Researcher: This site on adenylate kinase mixes acidic and basic side chains with hydrophobic ones, across helices, loops and short strands. A binder has to cover nonpolar surface without leaving buried charges unpaired. How does a nanobody manage that?

The target sequence is: MTLNIVMLGPPGAGKGTQGERLAREYGVPRIATGDILREAVVARTELGCLAKATMEAGQLVGDEVMIAIVKGRLLQADTRQGFVLDGFPRTVRQAEALDALVSARGVLTILHIVVPLDELARRVASRRICGQCGTTAGPLAPPDAVCVVCGGALVQRTDDSVEIVRKRLRVFERETAPLVQYYQRRPTFFEIDGNQLPDRVSAAMRSAVGAASEVGSAATRTPHRRTADRR

The starting nanobody is: EVQLVESGGGLVQAGGSLRLSCAASGFTFSSNEMGWYRQAPGKQRVVVASIDKDGETYYPDSVKGRFTISRDNAKNTVYLQMNSLKPEDTAVYYCAKVVDQLDRYHQHWGQGTQVTVSS

Modeller: We can compare each variant with the incumbent, the best design so far. Structures and effects on binding alike are computed rather than measured, and reflect how a model judges the predicted interface. Numbering is sequential along each chain, with no antibody scheme, and every replacement is in the binder.

Researcher: Take V98D, D100N and H106F together, all in CDR3. What do the original residues touch, and how does the variant fare?

Modeller: The starting design cannot be placed reliably on the target, so their contacts are unknown. Predicted binding is weaker with the replacements. The variant's placement is uncertain too, and no single change can be blamed. The start remains the incumbent.

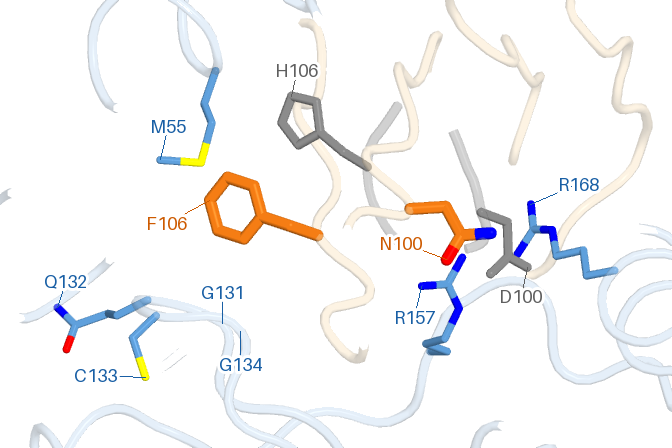
H106F and D100N are shown with target M55, R157 and R168, with old side chains gray, new ones orange and target residues blue. Only one of the repeated predictions is pictured each time, with dashes for its possible hydrogen bonds; some don't hold up in repeat predictions, and the text doesn't count them.

Researcher: What about Y105W, at another CDR3 position whose contacts are unknown?

Modeller: The modelled interface improves, and this becomes the incumbent. The nanobody now has a defined placement, with W105 against target P11, V124, R168 and L169. The larger indole probably spans their nonpolar surfaces better than tyrosine can.

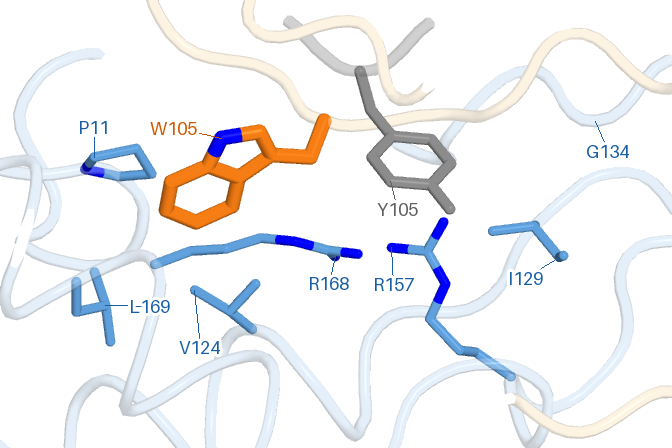
Y105W is shown with target P11, V124, R168 and L169.

Researcher: Binder L102, also in CDR3, rests against target R90. What does L102F do?

Modeller: Predicted binding is stronger, so F102 is carried forward. Its ring lies on target G34 and L37, where glycine's lack of a side chain may let a flat group approach the helix closely. Binder Q107 gains a hydrogen bond to target R157, while binder K97 loses one to the backbone of target G58.

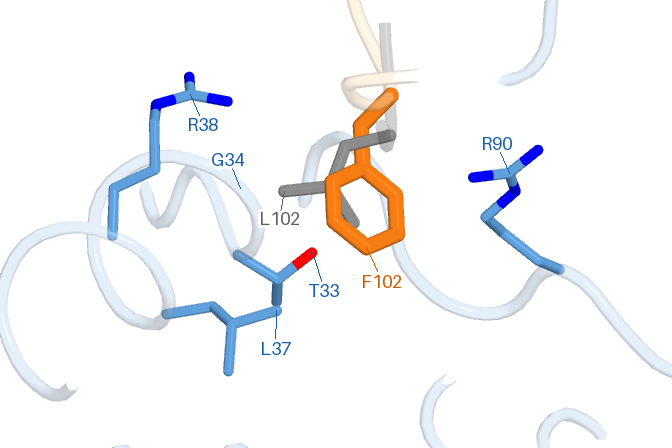
L102F is shown with target G34, L37 and R90.

Researcher: In CDR2, D52 forms a salt bridge with target K167. And D52E?

Modeller: Predicted binding is essentially unchanged, and D52 stays. Glutamate keeps the bridge, suggesting that either length of acid serves. Binder E33 also pairs with target K167, and binder K97 meets target G58, without a net benefit.

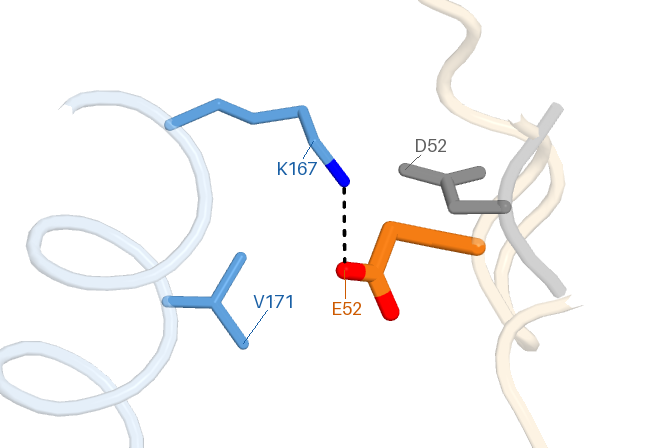
D52E is shown with target K167 and V171.

Researcher: H106 in CDR3 only grazes target T135 and T136. What happens with H106A?

Modeller: The modelled interface deteriorates, so histidine is retained. Alanine makes no consistent contact, and binder Q44 leaves target T158, although binder K97 gains packing and a hydrogen bond at target G58. Histidine may help shape the loop, but its own contacts do not explain the result.

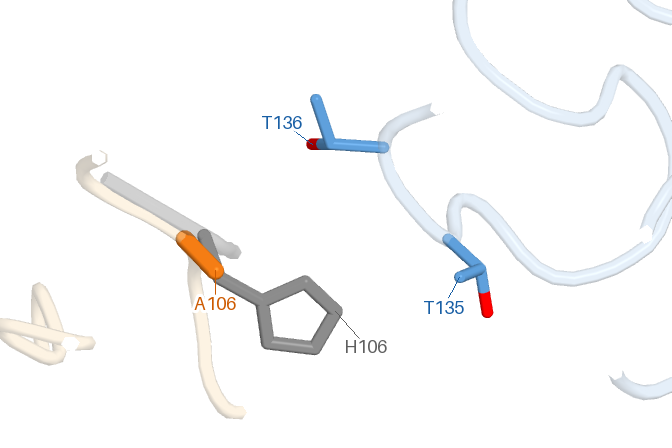
H106A is shown with target T135 and T136.

Researcher: S50 in CDR2 sits against target I164. How does S50Y compare?

Modeller: It gives weaker predicted binding and is set aside. Tyrosine reaches target I164 and K167, but the nanobody shifts. Its V2 and G26 gain contacts along target A57 to Q59, while its framework Y37 and Q44 lose contacts along target T158 to D160. The ring may be too bulky for the previous seating.

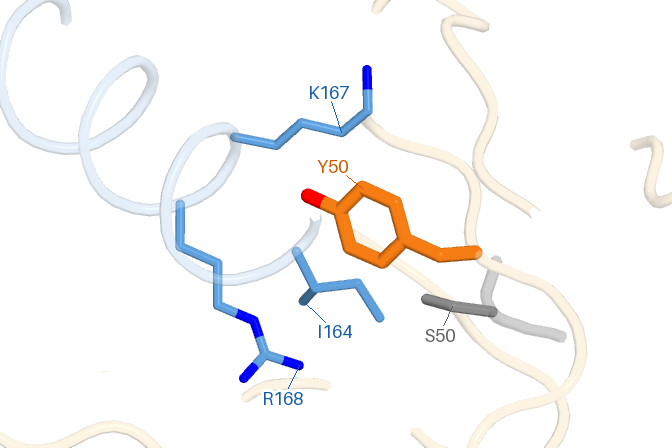
S50Y is shown with target I164, K167 and R168.

Researcher: R104 in CDR3 brushes target P11, R127 and the stretch from T136 to P139. What of R104Y?

Modeller: Predicted binding is weaker, and the incumbent stands. Tyrosine settles on target A137 and G138, and the nanobody moves. Despite some new contacts elsewhere, binder Y37 loses target D159 and D160, and binder V47 loses its backbone hydrogen bond with D159. The new packing seems a poor trade for that framework grip.

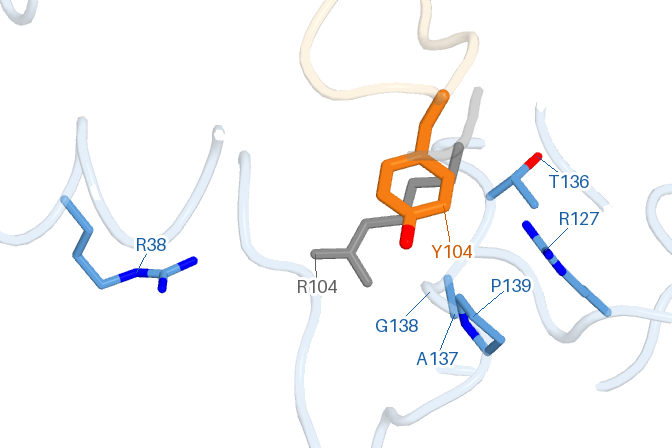
R104Y is shown with target R127, T136, A137 and G138.

Researcher: D100 in CDR3 has a salt bridge with target R90. What follows from D100L?

Modeller: The modelled interface improves, making this the incumbent. Leucine gives up the bridge and lies against target F172, plausibly burying nonpolar surface without the cost of stripping water from an acid. Binder D103 also gains a salt bridge with target K15, and binder K97 and R104 hydrogen-bond to the backbones of target G58 and G134, respectively.

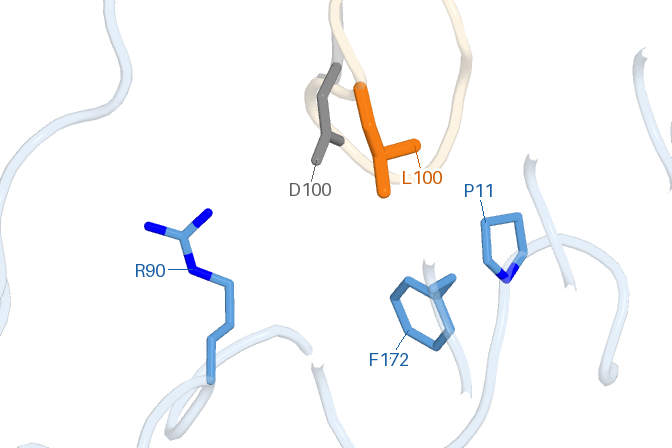
D100L is shown with target P11, R90 and F172.

Researcher: Nearby in CDR3, V98 leans on target R168. How does V98E fare?

Modeller: Predicted binding is much weaker, so valine stays. Glutamate does form a salt bridge with R168, but the nanobody shifts, making new contacts while its Y37 and Q44 lose their hold on target T158 to D160. One new ion pair apparently cannot pay for disturbing the wider fit.

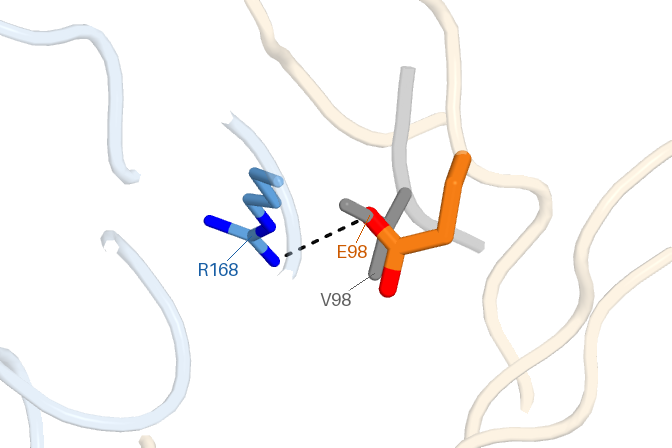
V98E is shown with target R168.

Researcher: D103 in CDR3 touches target P11, pairs with target K15 and makes a backbone hydrogen bond to target R127. What about D103Q?

Modeller: The modelled interface deteriorates, and aspartate is kept. Glutamine only skims target G9, P10, P11 and K15. A neutral amide cannot replace the salt bridge, so charge probably matters here, though the extra length may also count.

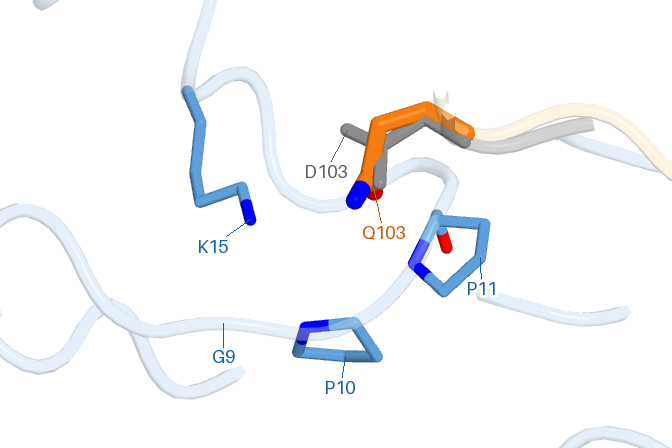
D103Q is shown with target G9, P10, P11 and K15.

Researcher: V99 in CDR3 contacts target L60. And V99L?

Modeller: The modelled interface holds about level, and V99 remains. Leucine touches target Q59 as well as L60, and binder F102 picks up target T33. This position seems to accept either aliphatic side chain, with no reward for the added contacts.

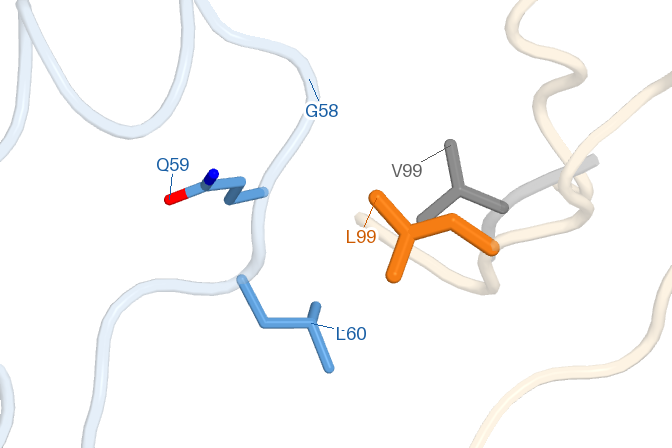
V99L is shown with target G58, Q59 and L60.

Researcher: Binder W105 lies against target P11, V124, R168 and L169. What does the reverse replacement, W105Y, do in the present CDR3?

Modeller: The modelled interface deteriorates sharply, so tryptophan stays. Tyrosine contacts R168 and hydrogen-bonds to its backbone, but loses the other partners. That supports the inference that broad nonpolar coverage is worth more here than a hydrogen bond.

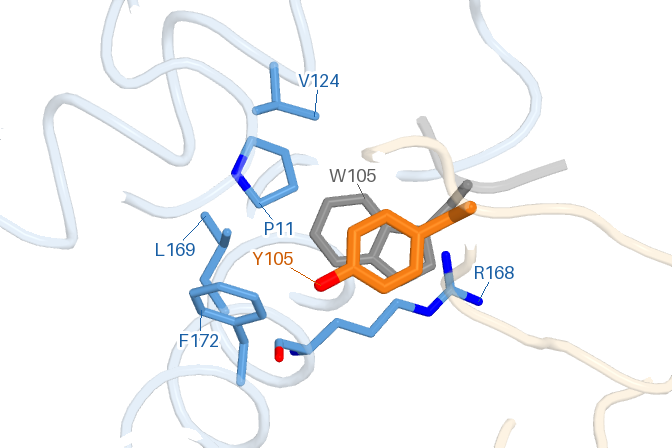
W105Y is shown with target P11, V124, R168 and L169.

Researcher: Back at binder V98, which rests on target R168, what does V98A give?

Modeller: Far weaker predicted binding, leaving the incumbent in place. Alanine scarcely reaches R168, and binder Y37 and Q44 again lose contacts along target T158 to D160. Taken with glutamate, this suggests that valine's size and nonpolar character help seat the framework on that loop.

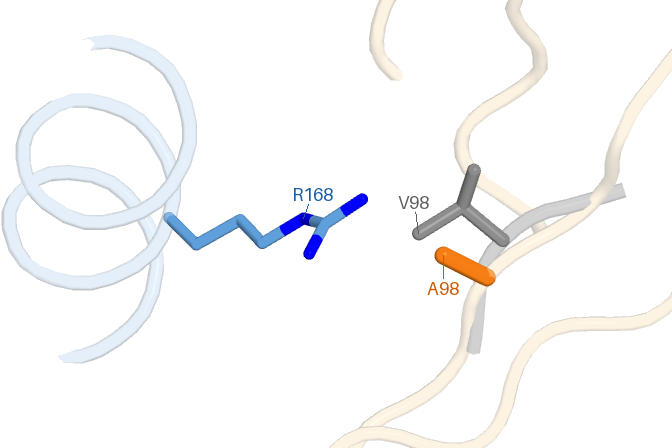
V98A is shown with target R168.

Researcher: Consider K53R in CDR2 with F102R and Q107D in CDR3. Beforehand, K53 pairs with target E175, F102 covers target G34 and L37, and Q107 hydrogen-bonds to target R157 and D160.

Modeller: Predicted binding is much weaker, and none is adopted. The variant has no reliable placement from which to read contacts. Exchanging an aromatic ring for a charge, or putting an acid near target D160, could be costly, but the effects cannot be separated.

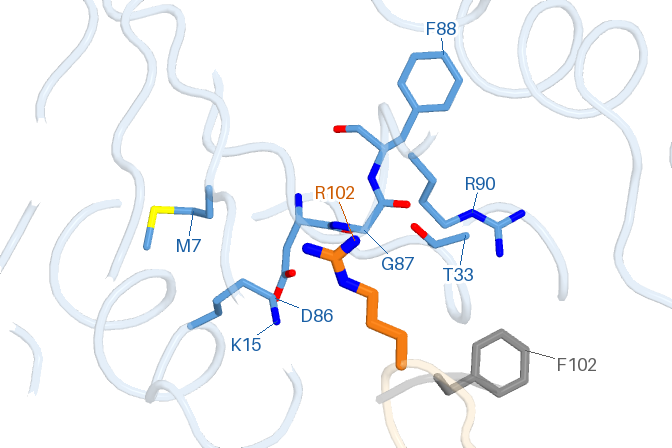
F102R is shown with target K15, T33, D86 and R90, with the variant laid onto the earlier design's pose.

Researcher: What about W105D, at the CDR3 position that touches target P11, V124, R168 and L169?

Modeller: The modelled interface deteriorates severely, and W105 is retained. The nanobody can no longer be placed with confidence. A short, charged side chain presumably cannot supply the indole's broad packing.

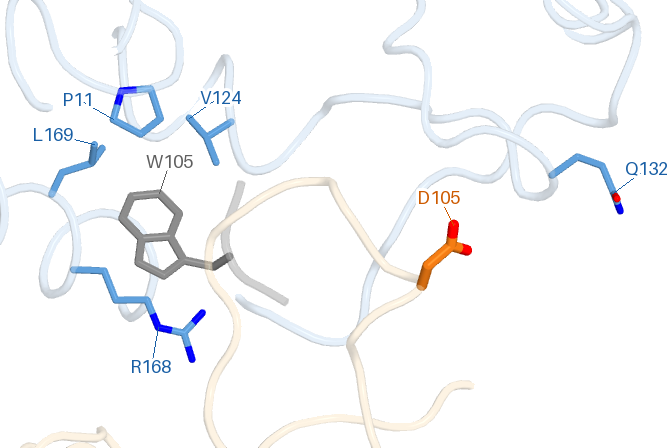
W105D is shown with target P11, V124, R168 and L169, with the variant laid onto the earlier design's pose.

Researcher: Y58 in CDR2 hydrogen-bonds to target S161 and lies along target E163 and I164. How does Y58T compare?

Modeller: Predicted binding is about the same, so the incumbent is unchanged. Threonine keeps both packing partners but loses the hydrogen bond. Binder E56 gains a salt bridge with target K167, and binder V47 meets target D160, which may compensate.

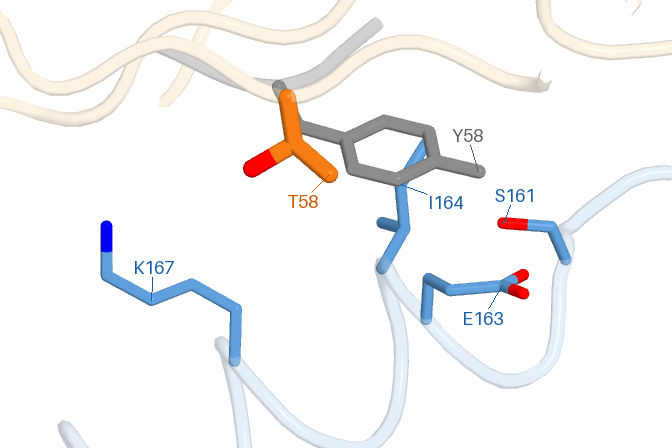
Y58T is shown with target S161, E163, I164 and K167.

Researcher: Now take Y58A, R104D and Q107K together. Binder Y58 has those same contacts. In CDR3, R104 touches target I129 and G134, bonding to the latter's backbone, and Q107 hydrogen-bonds to target R157 and D160.

Modeller: Predicted binding is stronger, and all three are carried forward. A58 contacts target I164 and K167, and binder E56 again pairs with K167. D104 hydrogen-bonds to target T136 and forms a salt bridge with target R157. K107 pairs with target D159 and D160, though it also sits near the like charges of target R157 and R168. Better charge matching is a plausible reason, but no replacement can take the credit alone.

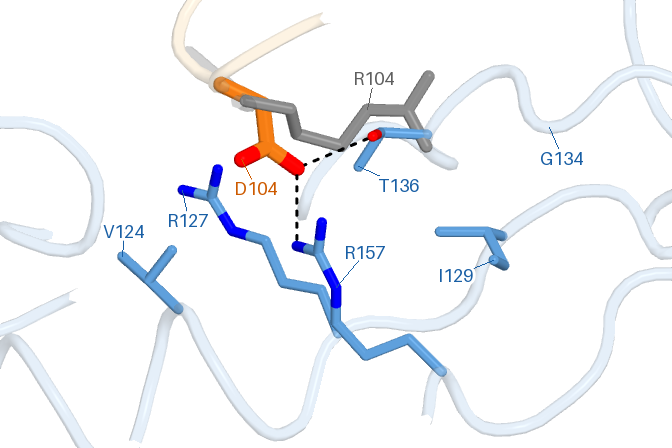
R104D is shown with target I129, G134, T136 and R157.

Researcher: Which design comes out best overall?

Modeller: That one, which differs from the start by Y58A, D100L, L102F, R104D, Y105W and Q107K. Its predicted binding is far stronger than the start's, and its interface is modelled with confidence.

Its sequence is: EVQLVESGGGLVQAGGSLRLSCAASGFTFSSNEMGWYRQAPGKQRVVVASIDKDGETAYPDSVKGRFTISRDNAKNTVYLQMNSLKPEDTAVYYCAKVVLQFDDWHKHWGQGTQVTVSS

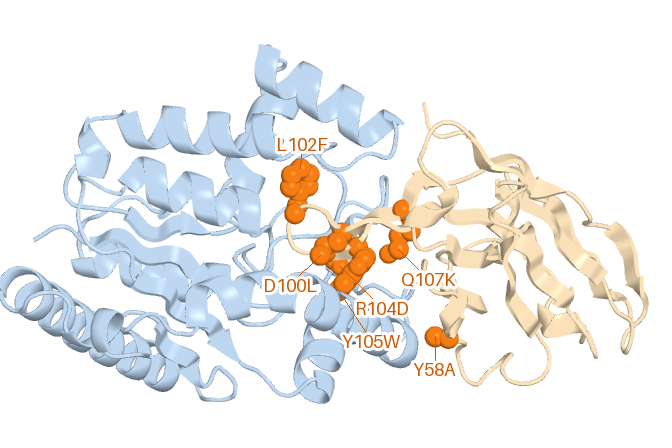
The whole final complex is shown with the target pale blue, the binder pale orange and the side chains that differ from the start as orange spheres.

Researcher: So what does this target want from a binder?

Modeller: The predictions favor a CDR3 with well-fitted hydrophobic side chains: tryptophan at 105 against target P11, V124, R168 and L169, phenylalanine at 102 on the target helix bearing G34 and L37, and leucine at 100 against target F172. They prefer valine at binder position 98 and histidine over alanine at 106, possibly for indirect reasons, while 99 accepts valine or leucine.

Around that core they favor matched charges, most clearly binder D103 with target K15. Binder D104 facing target R157 and binder K107 facing target D159 and D160 have support only as part of a combined replacement. In the modelled CDR2, D52 and E56 pair with target K167, K53 with target E175 and D54 with target R174, and position 58 needs no aromatic ring.

The predictions argue against shrinking binder W105, neutralizing D103, putting alanine or an acid at 98, or placing tyrosine at 50 or 104. Several variants with weaker predicted binding loosen the framework's hold, through Y37, Q44 or V47, on target T158 to D160, so a new local contact is best judged by whether that hold survives.